Interviewer: The target is a CBS domain-containing protein from Bacillota, or possibly one domain of it: MNISFFLTPKKDVVCGLVTSTMRQIIEKMEYHRYTAIPLLDEEGKYVGTITEGDLLWKLKADNCYDSKKLENISLRDVPRHITNVPVSIEANIEDLILASTTQNFVPVVDDQGIFIGIIKRSDIITYCYQLIEGQGLMGKKTSLRAGA

The starting minibinder is: GLYYLFILRIKDKNGKIYYLYFEFPAKGRYSLENQKKIVNFVKNALEELGFEVEKEIQSYYRKQ

Co-folded model of the target and the binder:
């Protein structure tokens, strides 16, 4: 199974750049109501995940809530606590399922680490329904295989 | 070689029965722990979608 079938492509994903300011990202995440988004470098490589918690702890550490001052703090300078582990665009569905056990979205990258998009846990749940839909008859079996 | 087998007996809202099985080489790329995580993810996803997972059978067999 090609996991690209489930892909939300980069152009449709709310991302942060390491050069984005805290003000920009706080406003963007509030508007879209996201708790975590992918963080990209200037070459488009996936470098991690920025979360509301990361932003909160930076605000507390700097003792600063002034939005004018937040325009001077880039995401590069925000310590990150947890980073979603990416999968290759060539990964199989089992690798994707394993990543999804601990992550609400799974970043997808190419062989050079360039961010291609994400796959949401909800997309993988929909796939699990399709395993059943392919059977229509009692007693039919579906096999998921790990390669040797 | 040796394979691990997981079988889910699943019932939809109409009482129709389905069997899903998962087959992993014992010496493949996924540890037994990771195999169980994969199976459990699918079980939980189906329960969230309204299926009843009535039982899980774990077994093994040899395949040439």
């Amino acid at each position: 199974m090609n996991i690209s079938f489930f892909l939300t492509p980069k152009k449709d994903v709310v991302c942060g750049l390491v050069t984005s300011t805290m003000r920009q990202i706080i406003e963007k995440m509030e508007y879209h109501r996201y708790t975590a988004i992918p963080l990209l470098d200037e070459e488009g490589k996936y470098v991690g995940t920025i979360t509301e918690g990361d932003l909160l702890w930076k605000l507390k550490a700097d003792n600063c809530y002034d939005s004018k001052k937040l325009e001077n703090i880039s995401l590069r300078d925000v310590p990150r606590h947890i980073t979603n582990v990416p999968v290759s665009i060539e990964a199989n569905i089992e690798d994707l399922i394993l990543a999804s056990t601990t992550q609400n979205f799974v970043p997808v990258v190419d062989d050079q680490g360039i961010f291609i998009g994400i796959i949401k846990r909800s997309d993988i749940i929909t796939y699990c329904y399709q395993l059943i839909e392919g059977q229509g008859l009692m007693g039919k079996k579906t096999s998921l295989r790990a390669g040797a | 070689g040796l394979y691990y087998l997981f079988i889910l007996r699943i019932k939809d809202k109409n009482g129709k029965i389905y069997y899903l099985y998962f087959e992993f080489p014992a010496k493949g790329r996924y540890s037994l722990e990771n195999q169980k995580k994969i199976v459990n993810f699918v079980k939980n996803a189906l329960e969230e979608l309204g299926f009843e997972v009535e039982k899980e059978i774990q077994s093994y067999y040899r395949k040439q």

Designer: All the structures and changes in binding here are computed rather than measured.

Interviewer: The first round is L20Y+F51V. Binder L20 rests on target L131, I132 and T142, and binder F51 on Y129 and I132. What happens?

Designer: The modelled interaction gets much weaker, with no dependable pose. Tyrosine may crowd the hydrophobic patch around I132, or valine may cover too little of it.

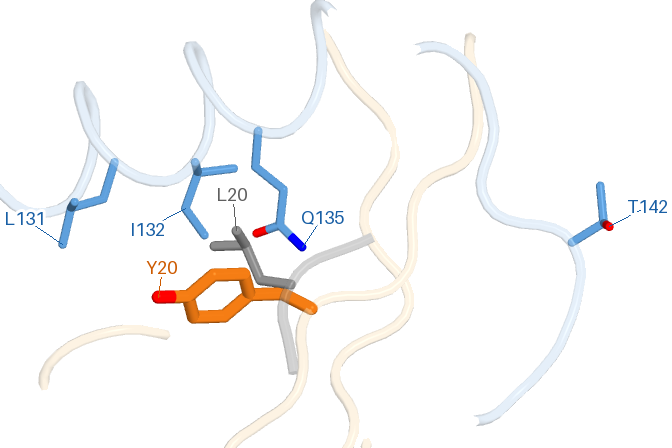
L20Y near target L131, I132 and T142, with the old side chain gray, the new one orange and target residues blue. In every panel, a dashed line is a polar contact in that particular model; a bond that most other predictions lack is treated as absent in the text.

Interviewer: What about F24W+E48I? F24, on the binder's second strand, touches target A146, while E48, on its helix, grazes target R121 and I125.

Designer: The pair is predicted to be beneficial and becomes the running best. W24 lies against target E94 and L144 and hydrogen-bonds to E94, while I48 only brushes I125. Binder I10 also gains target I132, and F41 gains I125. Tryptophan's ring NH, a donor phenylalanine lacks, plausibly helps, though neither edit appears alone.

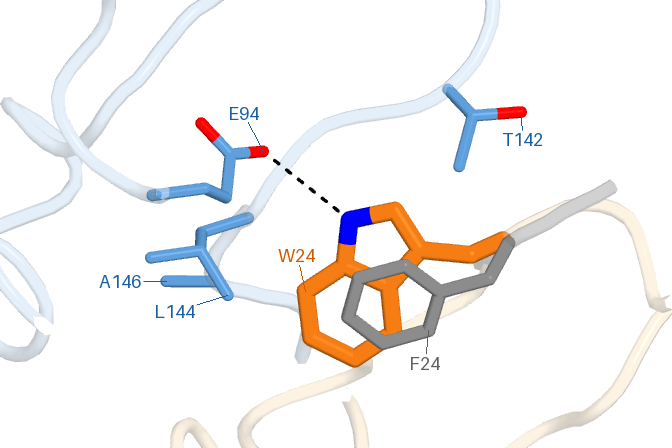
F24W with target E94, T142, L144 and A146.

Interviewer: Next is R29Q+K37Y+V42Q+L46M. R29 forms a salt bridge with target D95. Along the helix, K37 meets target L98, V42 meets C128 and L131, and L46 meets C128 and I132.

Designer: These are predicted to be strongly deleterious, leaving the binder's placement uncertain. Glutamine removes the charge at 29 and brings a polar group to a hydrophobic contact at 42; either could be costly.

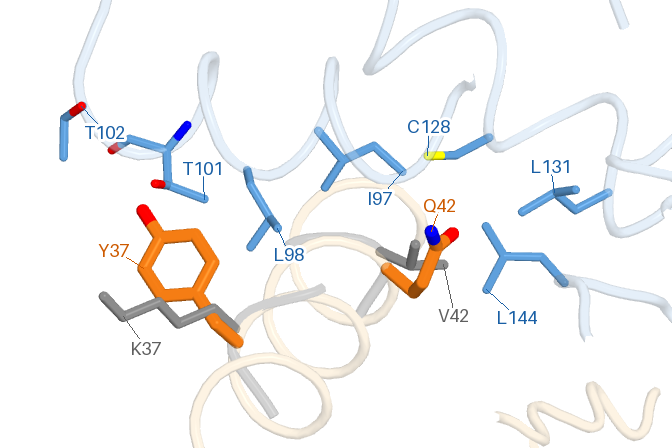
K37Y and V42Q laid onto the earlier pose, near target L98, C128 and L131.

Interviewer: And Y21E+A45Y? Y21 only skims target S143 and L144, and A45 sits against target I125 and C128.

Designer: No reliable pose emerges, and the modelled interaction is far weaker. I suspect alanine's spot against the target helix has little room for a ring.

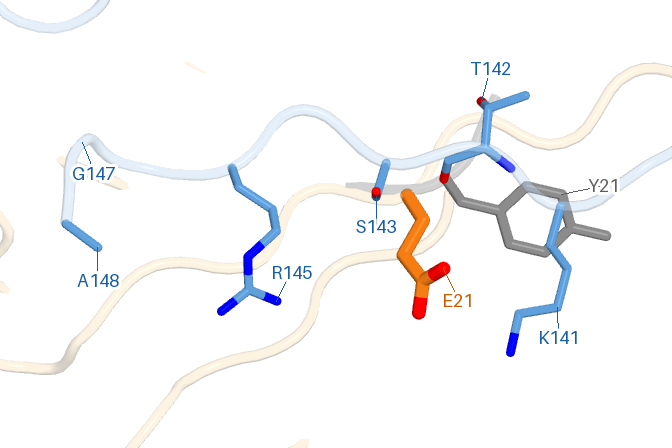
Y21E beside target K141, T142, S143 and R145.

Interviewer: How does V42I+L49M fare? V42 contacts target C128 and L131, and L49 contacts I125 and Y129.

Designer: Mild as they look, together they are predicted to be highly deleterious, with no settled complex. Position 42 may not accommodate an extra carbon, or flexible methionine may fit less snugly at 49.

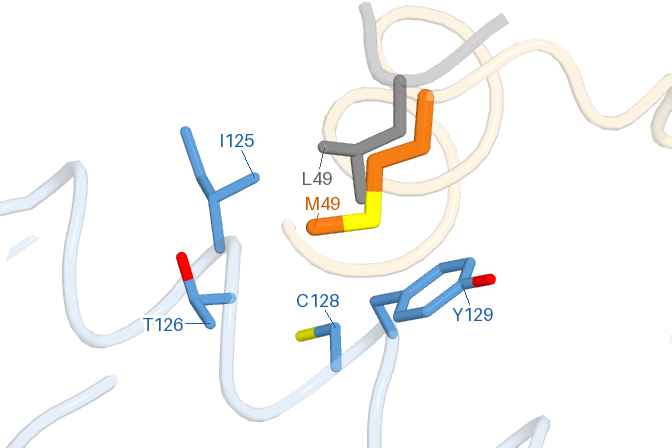
L49M with target I125, T126, C128 and Y129.

Interviewer: Take R29Q+L46I. R29 pairs with target D95, and L46 leans on target C128 and I132.

Designer: The modelled interaction weakens sharply, and the pose becomes unreliable. Losing the salt bridge is a candidate again, but isoleucine also branches closer to the backbone than leucine, which could disturb the helix's fit.

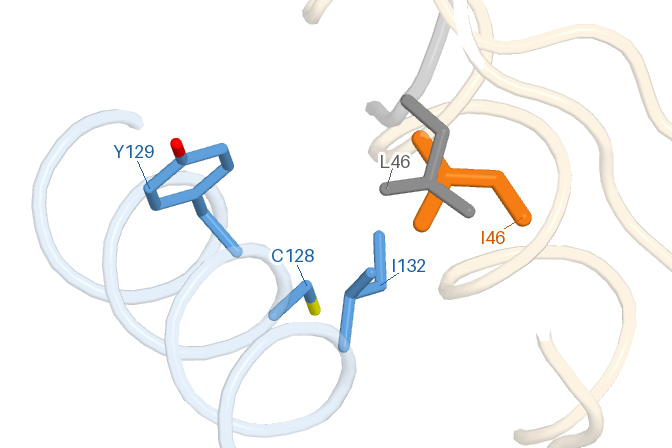
L46I near target C128, Y129 and I132.

Interviewer: Now Y3N+E23A+A45L+F51S. Y3 has no lasting target contact, and E23 makes a salt bridge with target R145. A45 touches target I125 and C128, and F51 touches Y129 and I132.

Designer: The set is predicted to be very deleterious, without a trustworthy pose. It removes a charge partner, enlarges a small residue and strips away an aromatic ring, and any of these might be responsible.

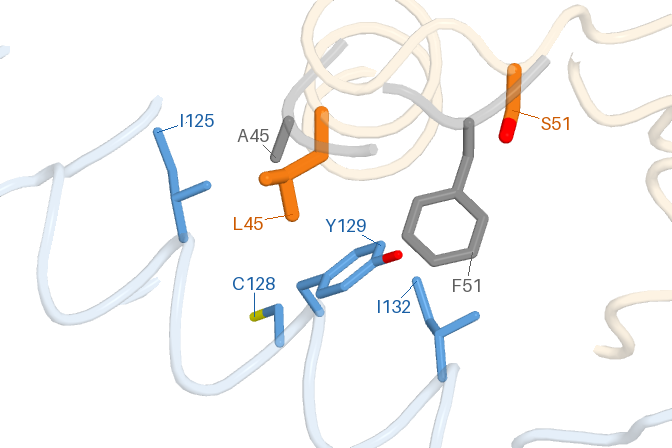
A45L and F51S with target I125, C128, Y129 and I132.

Interviewer: What comes of L20I+F22W+V42L+F51Y? L20 lies on target L131 and I132, F22 on L144, V42 on C128 and L131, and F51 on Y129 and I132.

Designer: A much weaker modelled interaction, with no clear placement. Each residue stays in its chemical family but changes shape or grows, suggesting that hydrophobic character alone is not enough here.

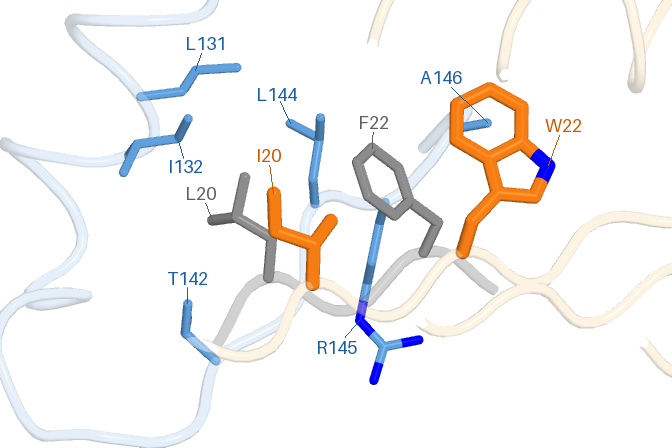
L20I and F22W near target L131, I132, T142 and L144.

Interviewer: Then L20V+Y30N. L20 contacts target L131 and I132. Y30, in a binder loop, hydrogen-bonds to target N92 and D95 and rests on E94 and L98.

Designer: The pair is predicted to be strongly deleterious, and the pose is in doubt. Both side chains shrink. Asparagine can hydrogen-bond, but probably lacks tyrosine's reach and broad packing surface.

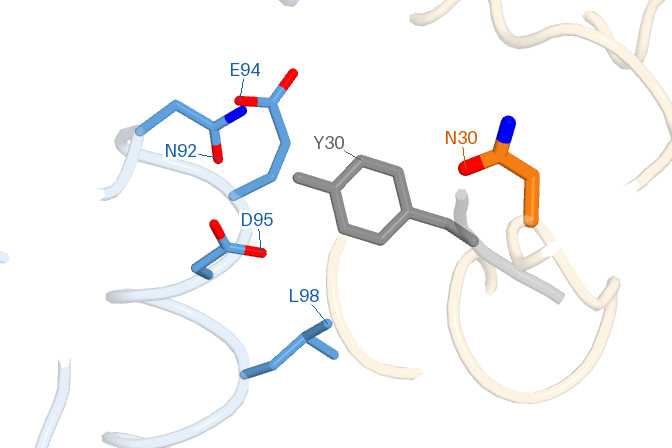
Y30N laid onto the earlier pose, with target N92, E94, D95 and L98.

Interviewer: What about V42L+I48L? V42 sits on target C128 and L131, while I48 just brushes I125.

Designer: The modelled interaction gets far weaker, with no convincing pose. Since 48 is peripheral, I suspect crowding at 42. That fits the glutamine, isoleucine and earlier leucine variants there, although each has other edits too.

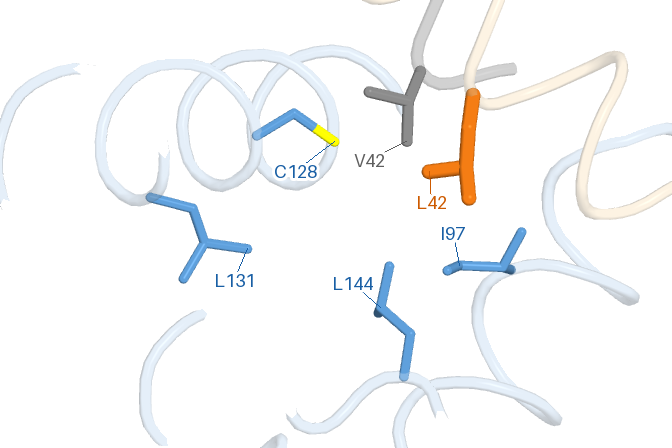
V42L among target I97, C128, L131 and L144.

Interviewer: Consider Y3R+R29K+K37Y+I38S. Y3 makes no consistent target contact, R29 pairs with target D95, K37 touches L98, and I38 nestles against E94, I97 and L98.

Designer: They are predicted to be highly deleterious, and the binder finds no firm position. Lysine preserves the charge at 29, so likelier causes are the hydrophobic bulk lost at 38 or the ring added at 37.

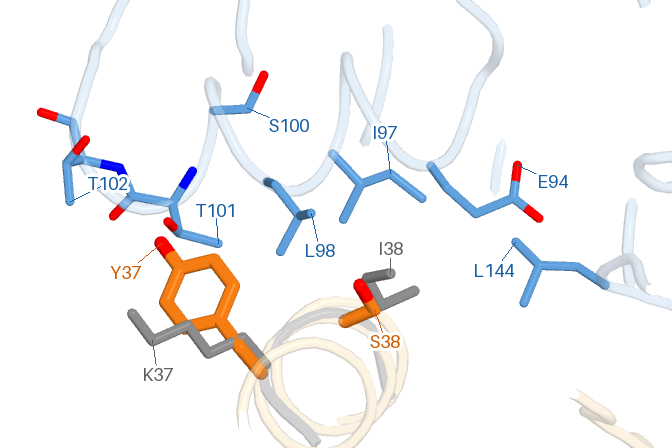
I38S and K37Y laid onto the earlier pose, near target E94, I97 and L98.

Interviewer: And Y21T+W24S? Y21 grazes target S143 and L144, while W24 lies against E94 and L144 and hydrogen-bonds to E94.

Designer: Here the modelled interaction is much weaker. T21 touches target K141 and forms backbone hydrogen bonds with T142 and L144, but S24 merely skims A146. Binder I10, L20 and K37 lose target I132, L131 and L98, respectively. The new backbone bonds apparently cannot make up for the missing tryptophan and the looser packing.

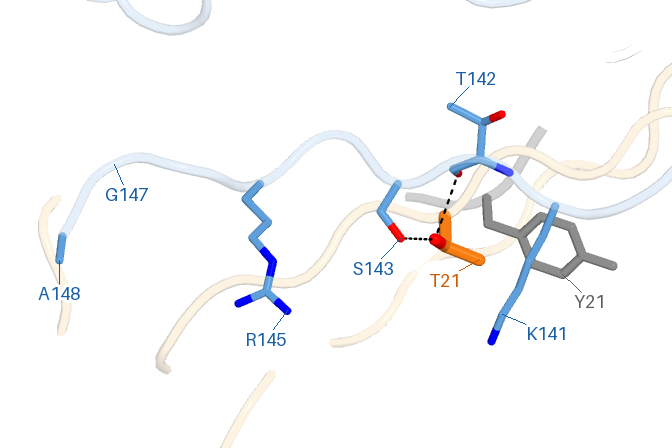
Y21T beside target K141, T142, S143 and R145.

Interviewer: Next comes R29K+L49F+K55I+E56K. R29 forms its salt bridge with target D95, and L49 contacts I125 and Y129. K55 and E56, on the binder's third strand, have no stable target contacts.

Designer: The modelled interaction gets much stronger, making this the running best. K29 keeps the salt bridge, and F49 adds target T126 to I125 and Y129, perhaps because its ring covers more of that helix. I55 and K56 still make no stable contact, though they could act through the fold, so credit remains shared. The gain comes despite binder L46 losing target C128 and binder R62 approaching the like-charged target R145.

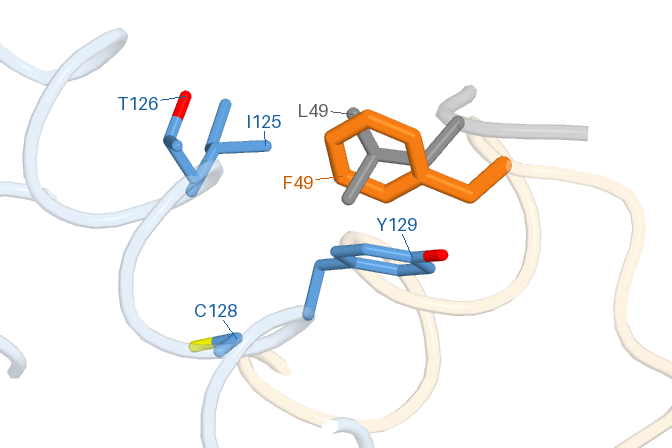
L49F with target I125, T126, C128 and Y129.

Interviewer: From there, what does E23K+L46D+F49Y+F51A do? E23 pairs with target R145, L46 touches I132, F49 covers I125, T126 and Y129, and F51 meets Y129 and I132.

Designer: It is predicted to be strongly deleterious, with no credible pose. Lysine would repel target R145, aspartate would put charge against a hydrophobic surface, and alanine would leave that surface less covered. The added hydroxyl at 49 can't be judged separately.

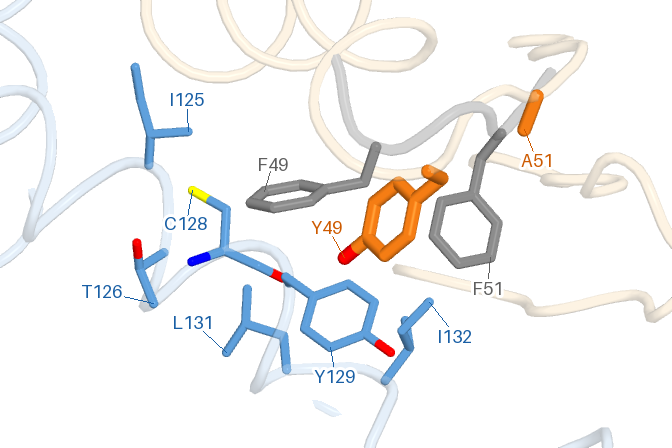
F49Y and F51A laid onto the earlier pose, near target I125, T126, Y129 and I132.

Interviewer: How about F22Y+F41H? F22 rests on target L144, and F41 is surrounded by target I97, S100, T101, R121, I124, I125 and C128.

Designer: The modelled interaction weakens greatly, leaving the placement unresolved. Both rings become more polar. Smaller histidine probably fills the largely hydrophobic site at 41 poorly, though tyrosine at 22 may contribute.

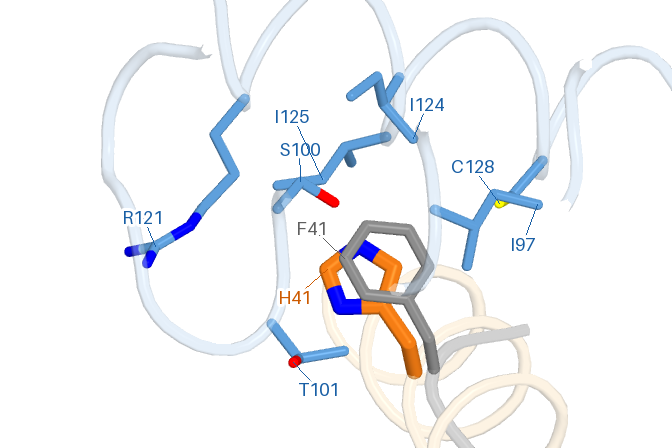
F41H amid target I97, S100, T101, R121, I124, I125 and C128.

Interviewer: What happens with I38H+A45P? I38 contacts target E94, I97 and L98, and A45 contacts I125 and C128.

Designer: These are predicted to be very deleterious, and no dependable complex forms. Proline lacks the backbone NH a helix needs and may kink it, while histidine, like serine earlier, puts polarity where isoleucine offers a nonpolar surface.

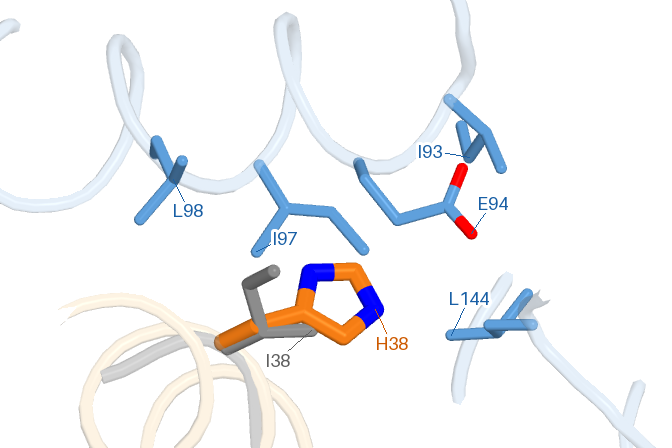
I38H laid onto the earlier pose, with target E94, I97 and L98.

Interviewer: And K16I+L20V+N34F+I48Y? K16 grazes target L137, L20 lies on L131, I132 and T142, N34 touches L98, and I48 touches I125.

Designer: Far weaker is the verdict on the modelled interaction, with an uncertain pose. Every variant replacing L20 fares badly, hinting that leucine's shape matters, but the new rings at 34 and 48 could also crowd the interface.

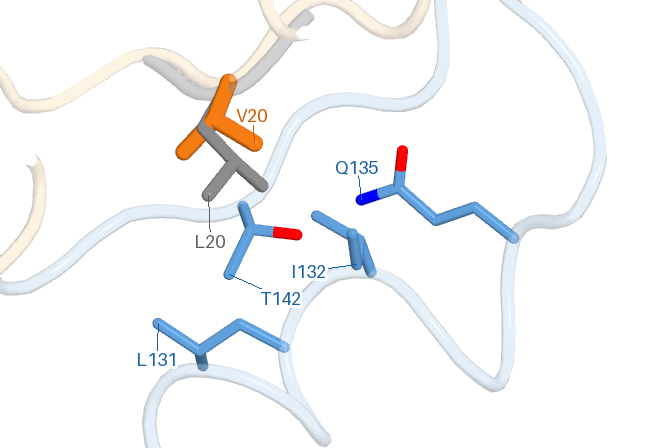
L20V laid onto the earlier pose, near target L131, I132, Q135 and T142.

Interviewer: Which design is best overall?

Designer: The one carrying F24W+E48I and R29K+L49F+K55I+E56K. Its modelled interaction is much stronger than the starting design's, and its interface is confidently predicted.

Its sequence is: GLYYLFILRIKDKNGKIYYLYFEWPAKGKYSLENQKKIVNFVKNALEIFGFEVEIKIQSYYRKQ

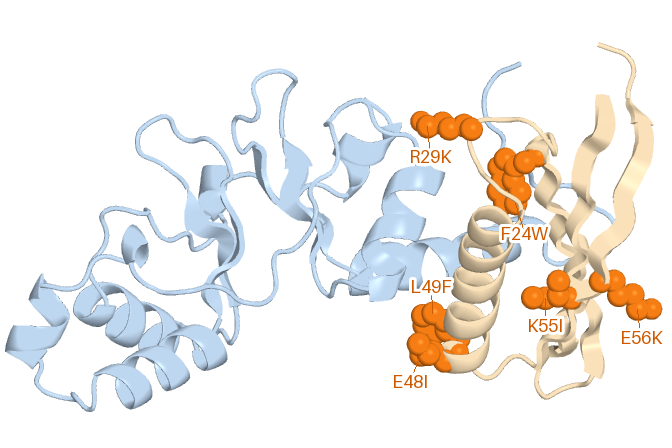
The final complex, with the target pale blue, the binder pale orange and side chains changed from the start as orange spheres.

Interviewer: So what does this target want from a binder?

Designer: The predictions favor a closely fitted hydrophobic helix face. Binder I38 meets target I97 and L98, F41 fills the site between I97, I124, I125 and C128, and small V42 and A45 sit against C128. Further along, F49 covers target I125, T126 and Y129, while binder L20, L46 and F51 gather around I132. On the second strand, F22 rests on target L144.

Around that core, they favor complementary polar groups: tryptophan at binder 24 donating a hydrogen bond to target E94, a positive charge at 29 and tyrosine at 30 for target D95, and a negative charge at 23 for target R145.

Because the edits come in groups, the cautions for single positions are inferences. The predictions argue against enlarging 42 or 45, putting proline in the helix, making 38, 41 or 46 polar, shrinking 24, 30 or 51, and giving up either salt bridge. Even similar replacements at 20, 22, 42 and 46 deserve care, since shape appears to matter as well as hydrophobicity.